The starting design is a 126-residue nanobody set against a Rieske domain-containing protein from Thioflexithrix psekupsensis. Nothing here has been made or assayed: structures and binding effects alike are predictions.

Target: MTQLDTDWLPLAELYQIPEQGCLFILVNDDLLLVGREGENVHCFEAKCPHLGYSLELGQVNGDSITCPFHKYRFSLKDGHCRNAICDNLTRYEVKIENQHAFVKFNR

Starting nanobody: QVQLQESGGGLVQAGGSLRLSCAASGGTSSILAMAWFRQAPGKAREFAAGIAVYSGATDYEDSVKGRFTISRDNAKNTMYLQMNSLKPEDTAVYYCAAQYIYYGGGFGDESQYDYWGKGTQVTVSS

The predicted pose of the binder on its target:
């Protein structure tokens, strides 16, 4: 057991991550939101930063997701809020090894 | 590796109630969503109700909305479907399903579910 093994947790196989839209997955009791652009995988906390509402029932439109409560729209590429003054989605570091995505928990 | 077992089906008169249970066992810690699907005689299987395990958010097919309530007891790894005001049109085999990945757009896309129970029969007589 090493510190490096504890820092990176399995996220998803690359083929499971859609290039249009996203997926949700539970990792280490955190609900994560995952998108992909080619070989670039993007991972965020699936929580609207405004009041912490879950994005599970948010509307997905290509490369964005809209929170169902106050309609804040976030980019699935970088997590930035596009239509209001709002904090960005919390972003996680991702790496790809052998067609598998891994997520880093910095704690 | 996940096993799903439905129970609670049976015969009931129109206007009556039933409560279905779906017990999950095996590697259940990664299940993100669970749902009930139903298949009436001679029809395709269709979504009835779904629930997000993490947030508790629910979704319902329109014809059951207001009559059916989906819920989950996380400590028991058991999902429930409370069915009230039952109609003969609700007669079907009810299947429990679970998915470990959720792609958005609600819980009604049958192709996204990884694990399925064997079903329980609900029969509503007039």
């Amino acid at each position: 057991m090493t510190q490096l093994d504890t820092d990176w947790l399995p996220l998803a196989e690359l083929y499971q991550i859609p290039e249009q839209g996203c997926l949700f997955i539970l990792v280490n009791d955190d609900l994560l939101l995952v998108g992909r652009e080619g070989e670039n995988v993007h991972c965020f906390e699936a929580k609207c930063p405004h009041l912490g509402y879950s994005l599970e029932l948010g509307q997905v439109n290509g490369d964005s997701i809209t929170c169902p409560f106050h309609k804040y729209r976030f980019s699935l590429k970088d997590g930035h809020c596009r239509n209001a003054i709002c904090d960005n989605l919390t972003r996680y570091e991702v790496k790809i090894e052998n067609q598998h995505a891994f997520v880093k928990f910095n704690r | 590796q996940v096993q799903l077992q439905e129970s609670g089906g049976g015969l009931v008169q129109a206007g009556g109630s039933l409560r279905l249970s779906c017990a999950a066992s095996g590697g259940t810690s990664s299940i993100l969503a669970m749902a009930w699907f139903r298949q009436a005689p001679g029809k395709a299987r269709e979504f009835a109700a779904g629930i997000a395990v993490y947030s508790g958010a629910t979704d319902y097919e329109d014809s059951v909305k207001g009559r059916f309530t989906i819920s989950r007891d996380n400590a028991k790894n058991t999902m429930y479907l409370q069915m009230n005001s039952l109609k003969p049109e609700d007669t079907a085999v009810y299947y429990c399903a679970a998915q470990y990945i959720y792609y958005g757009g609600g819980f009604g896309d049958e192709s996204q579910y990884d694990y399925w129970g064997k079903g329980t029969q609900v029969t509503v007589s007039s």

Numbering runs sequentially along each chain. In CDR1, L32 rests on the target's F24, I25, L26 and L31. In CDR2, Y54 covers target L26 and L31, while S55 hydrogen-bonds to target E56. CDR3 runs along the target's L23–F24 strand and reaches its Q16, P18 and L57.

Every substitution is in the nanobody, and the residues it contacts are the target's. Each mutant is built on, and compared with, the current lead, initially this design.

## Positions 55 and 100

S55 hydrogen-bonds to E56, and CDR3's Y100 grazes F24 and I25. What do S55G and Y100S do together? The mutant ranks about the same and is set aside. Neither new residue holds a steady contact, and the nanobody's L32 stops packing on L31, so these contacts seem dispensable here.

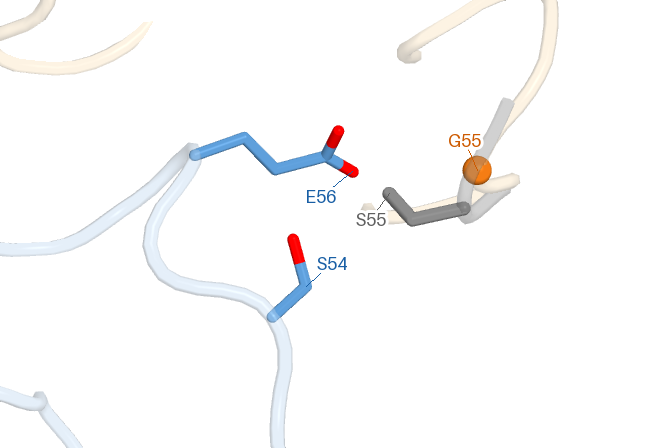
S55G near target S54 and E56, with the old side chain gray, the new one orange and target residues blue. The close-ups each come from a single predicted structure, whose polar contacts are dashed; the text counts only contacts that most of the models share.

## Position 32

L32 lies across F24, I25, L26 and L31. How does the shorter side chain of L32V fare? It is predicted to weaken binding, and no reliable pose emerges. Valine may cover too little of this greasy patch in the present setting.

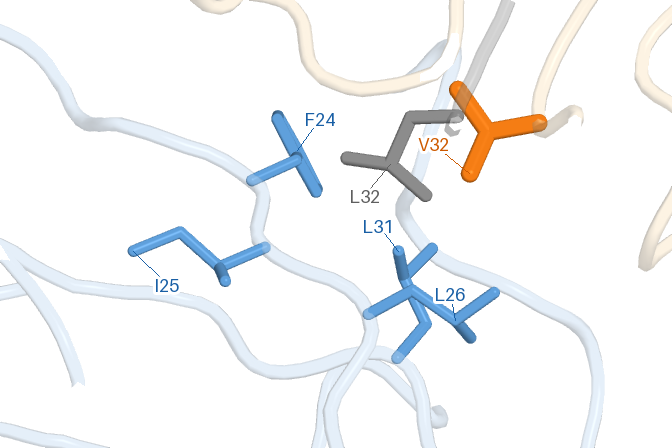
L32V beside target F24, I25, L26 and L31.

## Positions 54 and 107

Y54 leans on L26 and L31, and CDR3's F107 on L57. What if Y54M and F107V replace both rings? The mutant ranks worse, with its placement uncertain. Lost hydrophobic surface is a plausible cause, though either substitution could be responsible.

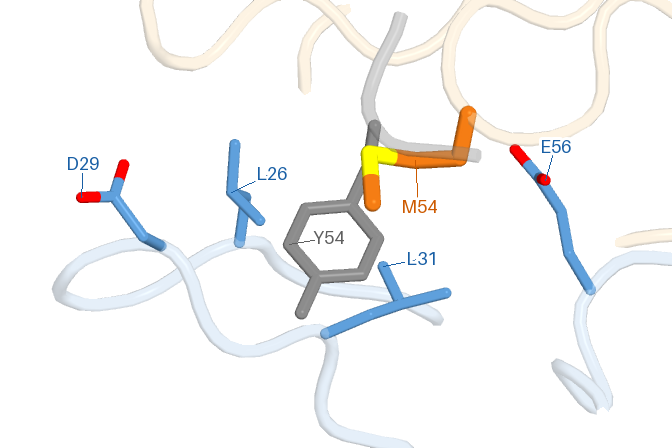
Y54M near target L26, D29, L31 and E56.

## Positions 32 and 102

L32 covers the hydrophobic patch, while CDR3's Y102 pairs backbones with F24, packs against F24 and E56, and hydrogen-bonds to E56's backbone. What comes of L32F with Y102H? The pair is predicted to impair binding and yields no trustworthy pose. Phenylalanine may crowd the patch, or histidine may pack less well than tyrosine.

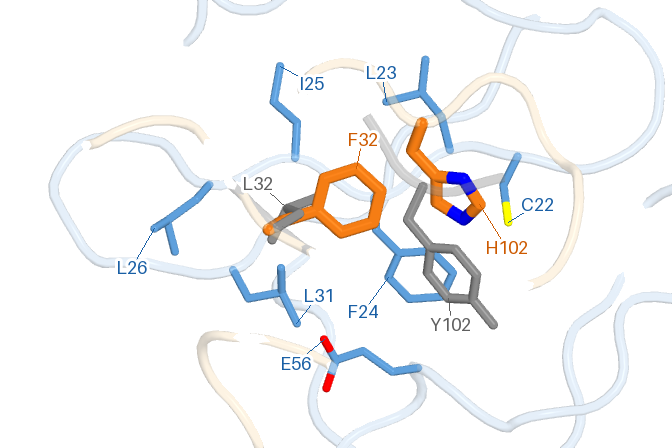
L32F and Y102H, overlaid on the earlier design's pose, by target F24, I25, L26, L31 and E56.

## Positions 32 and 104

L32 spans F24, I25, L26 and L31, and CDR3's G104 only brushes F24. What happens when L32V joins G104P? Binding is predicted to strengthen greatly, and this becomes the current lead. V32 contacts I25 and L26, while P104 settles against C22, F24 and V60. Since L32V alone ranked worse, proline probably drives the gain, adding nonpolar contact and perhaps stiffening the loop.

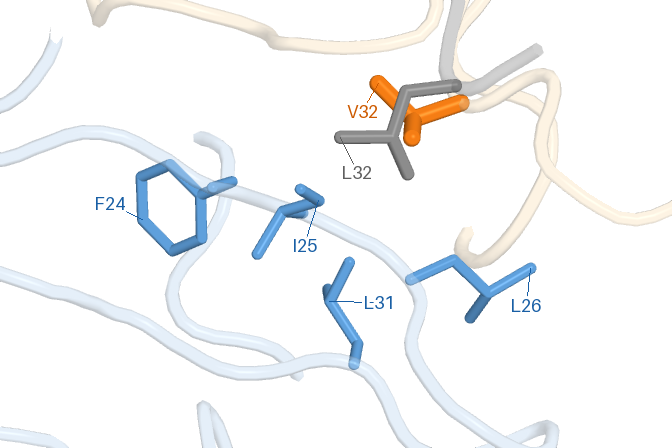
L32V against target F24, I25, L26 and L31.

## Position 100

Y100 now skims Q16, F24 and I25. Does Y100H matter? It is predicted to be harmless, and the current lead stays. Histidine still grazes F24 and I25, suggesting that this position bears little load.

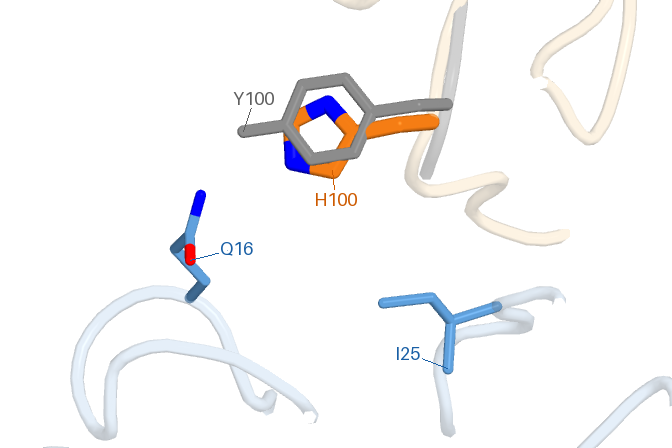
Y100H near target Q16 and I25.

## Positions 101 and 102

In CDR3, I101 packs against Q16, L23 and I25, and Y102 lies on F24, bonded backbone to backbone. How do I101L and Y102I fare? The mutant ranks far worse and has no dependable pose. Both replacements are hydrophobic, so shape probably matters along this strand.

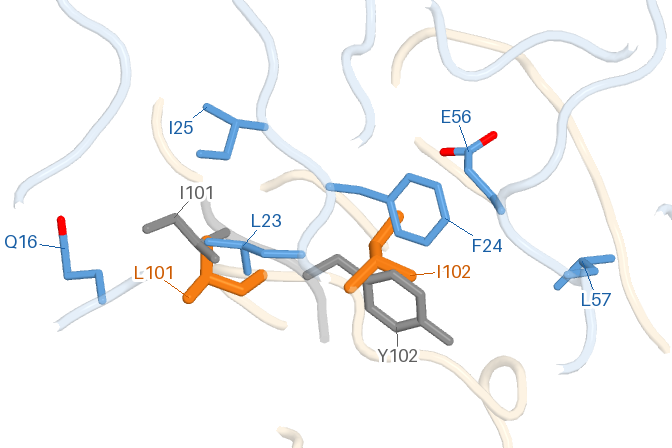
I101L and Y102I by target Q16, L23, F24, I25 and E56.

## Positions 54 and 101

Y54 covers L26 and L31, and I101 meets Q16, L23 and I25. What about Y54M with I101W? The pair is predicted to be very harmful, leaving the pose unresolved. Tryptophan may be too bulky, but Y54M has now appeared in two poorer mutants and is also suspect.

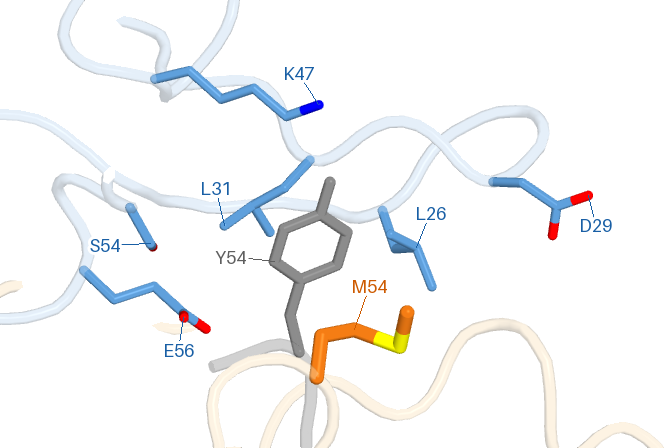
Y54M, overlaid on the earlier design's pose, near target L26, L31, S54 and E56.

## Position 55

S55 now bonds to E56 through both side chain and backbone. What does the extra methyl of S55T bring? It is predicted to weaken binding. Threonine keeps one hydrogen bond and packs on E56, as does the nanobody's Y102, but the backbone bond disappears. As glycine was tolerated earlier, branching may be the problem.

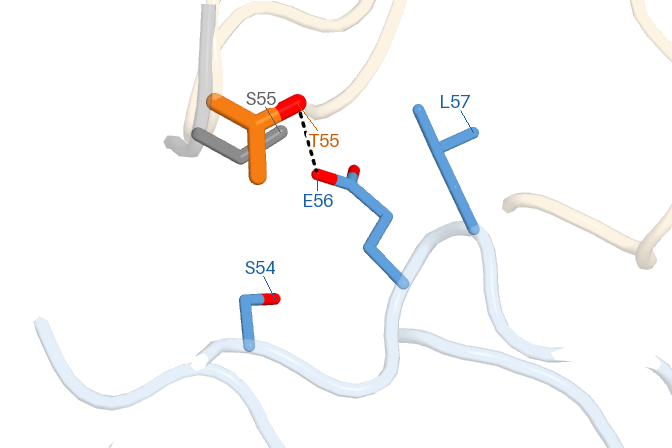
S55T beside target S54, E56 and L57.

## Positions 32 and 100

V32 sits on I25 and L26, while Y100 skims Q16, F24 and I25. What follows from V32L with Y100E? The mutant ranks worse. Leucine reaches F24, I25 and L31 but leaves L26, glutamate stays peripheral, and the nanobody's Y54 gains E56. Valine may suit the proline-bearing design better, though the new charge could also contribute.

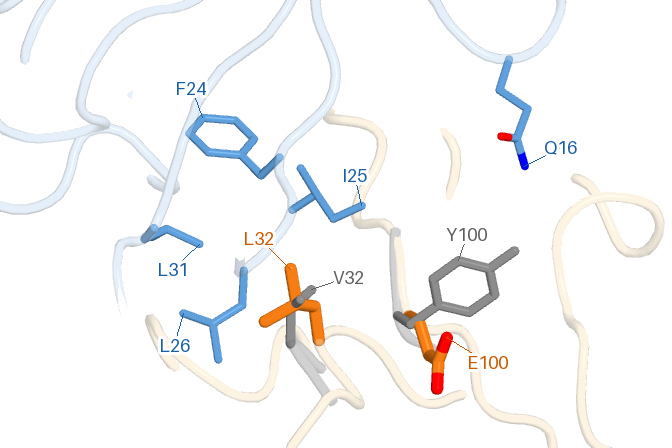
V32L and Y100E near target Q16, F24, I25, L26 and L31.

## Position 30

CDR1's S30 makes only glancing contact with L26. What does S30G do? It is predicted to improve binding and is carried forward. Glycine still just brushes L26, while the nanobody loses V32's packing on I25 and S55's backbone bond to E56. The contacts do not explain the gain.

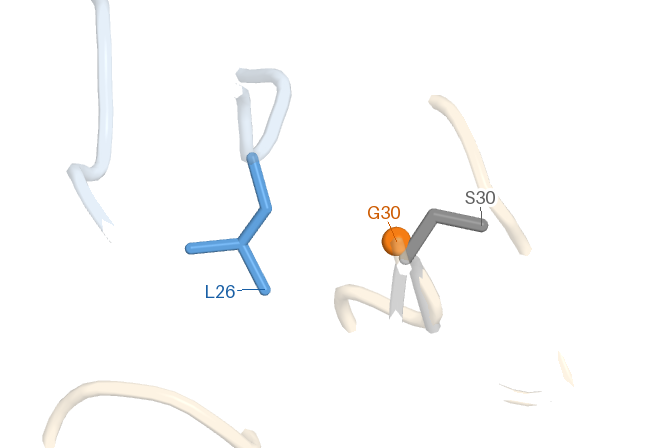
S30G near target L26.

## Position 100 with G30 present

Y100 grazes F24 and I25. How does Y100H fare in this background? This time it ranks worse. Histidine makes the same faint contacts, and the nanobody's V32 gains packing on I25 and L26, so the cause is unclear.

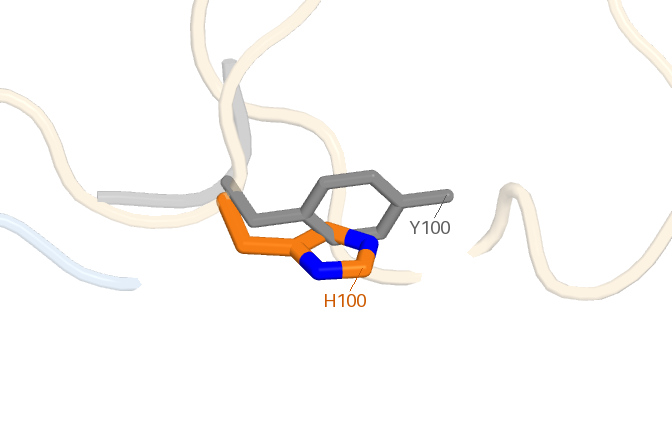
Y100H, with no target residue close enough to draw.

## Positions 52 and 107

CDR2's A52 hardly reaches E56, and F107 rests on L57. What do two leucines, A52L and F107L, achieve? They are predicted to be helpful, and both enter the current lead. L52 packs against E56, while L107 has no steady contact. Filling space beside the glutamate may be the benefit, but neither substitution is examined alone.

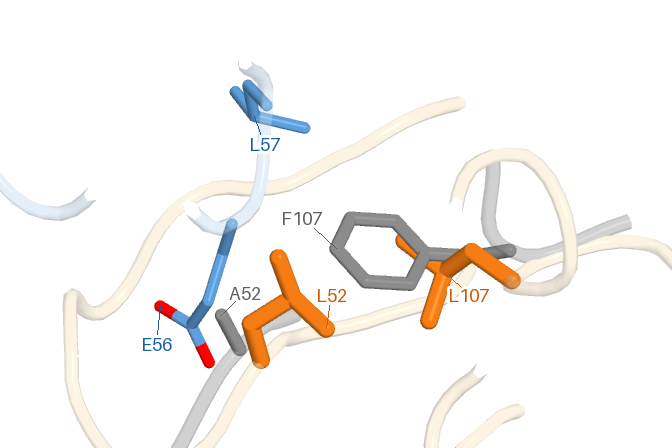
A52L and F107L near target E56 and L57.

## A phenylalanine at 100

Y100 still only skirts F24 and I25. Does removing its hydroxyl with Y100F register? Predicted binding is essentially unchanged, and tyrosine stays. Phenylalanine grazes the same pair, so the hydroxyl appears unimportant.

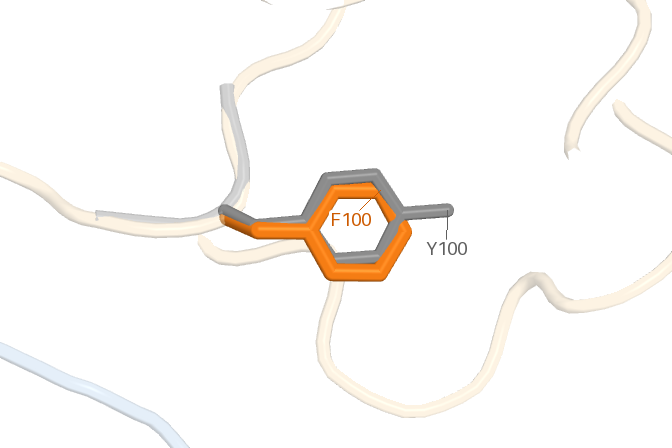
Y100F, with no target residue within drawing range.

## Positions 32 and 54

V32 rests on L26, and Y54 on L26, L31 and the target's S54. What do V32W and Y54H produce? The mutant ranks far worse. Tryptophan spreads over F24, I25, L26, L31 and E56, hydrogen-bonding to the last. Histidine loses S54, and the nanobody's I101 trades Q16 for I25. Added bulk may shift the fit, or tyrosine may be missed; either way, more contacts need not mean a better design.

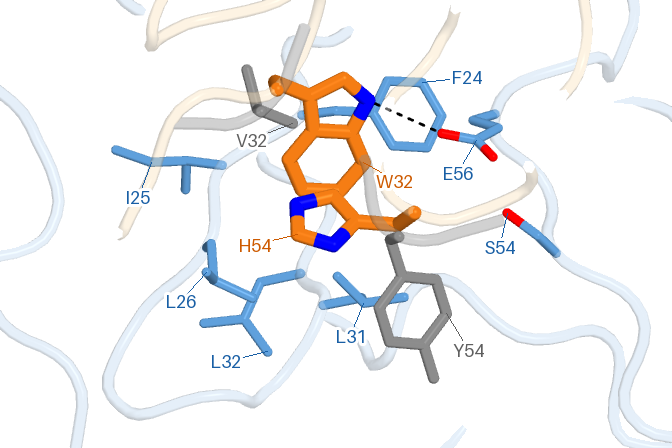
V32W and Y54H among target F24, I25, L26, L31, S54 and E56.

## Position 103

CDR3's Y103 packs against P18 and L23 and hydrogen-bonds to the backbone of Q16. Where does Y103D lead? It is predicted to impair binding severely. Aspartate keeps only L23, though the nanobody's I101 picks up I25. A short, charged side chain probably can neither reach Q16 nor cover this nonpolar surface.

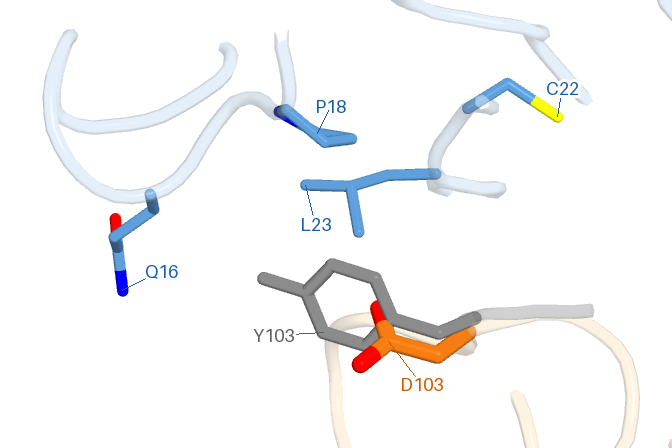
Y103D by target Q16, P18, C22 and L23.

## A glutamate at 100

Y100 lightly touches F24 and I25. What does Y100E do alone? It ranks level with the current lead and is not kept. Glutamate grazes the same residues, its charge presumably facing solvent. This hints that V32L caused the earlier drop, although the background differs.

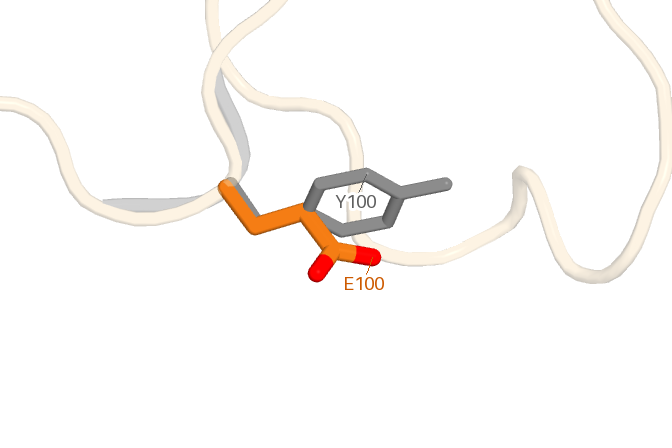
Y100E, with no target residue near enough to show.

## A methionine at 30

G30 just brushes L26. What difference does the long side chain of G30M make? It is predicted to be neutral, so glycine remains. Methionine finds no steady partner, and the nanobody's Y102 loses its packing on E56. Position 30 seems to lie outside the interface proper.

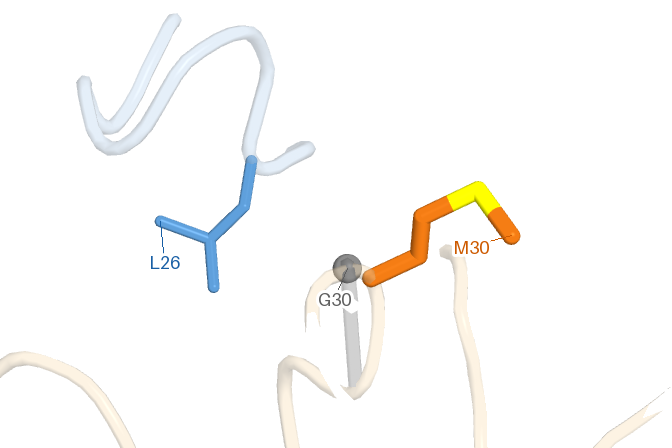
G30M near target L26.

## A lysine at 32

V32 packs on L26, with the target's acidic E56 nearby. How does V32K fare? It is predicted to weaken binding sharply, and no convincing pose remains. Placing a charge on the hydrophobic patch likely costs more than any attraction to E56 repays.

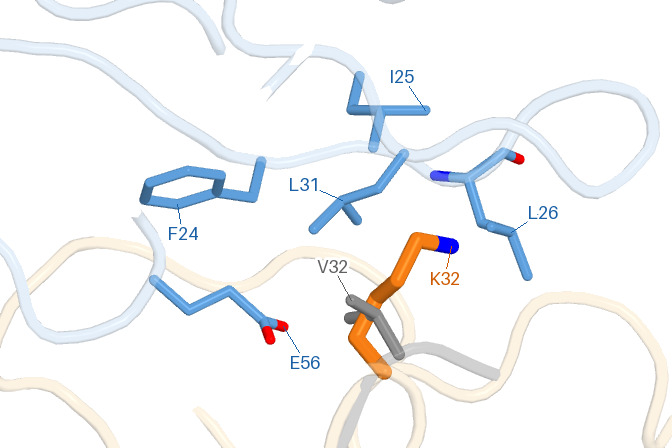
V32K by target F24, I25, L26, L31 and E56.

## What the predictions favor

The best design carries S30G, L32V, A52L, G104P and F107L. It ranks far better than the start, and its interface is predicted with confidence.

Final nanobody: QVQLQESGGGLVQAGGSLRLSCAASGGTSGIVAMAWFRQAPGKAREFAAGILVYSGATDYEDSVKGRFTISRDNAKNTMYLQMNSLKPEDTAVYYCAAQYIYYPGGLGDESQYDYWGKGTQVTVSS

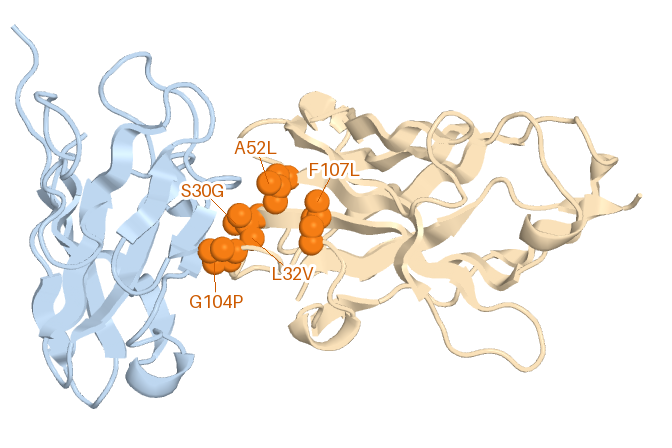
The final complex, with the target pale blue, the nanobody pale orange and side chains that differ from the start as orange spheres.

The predictions favor a binder that fits CDR3 closely along the target's L23–F24 strand. That means I101 against Q16 and L23, Y102 pairing backbones with F24, Y103 covering P18 and L23 while bonding to Q16, and P104 against C22, F24 and V60. The evidence is clearest for Y103 and P104, since 101 and 102 change only in pairs.

On the target's L26–L31 patch, they favor a compact hydrophobic residue at binder position 32, valine once P104 is present, with tyrosine at 54. Around the target's E56, they favor an unbranched serine at 55 and probably leucine at 52. Binder positions 30 and 100 are peripheral and fairly tolerant, though serine at 30 and, in one background, histidine at 100 rank lower. What to avoid is lysine at 32, aspartate at 103, threonine at 55 and, less certainly, large rings at 32 or 101.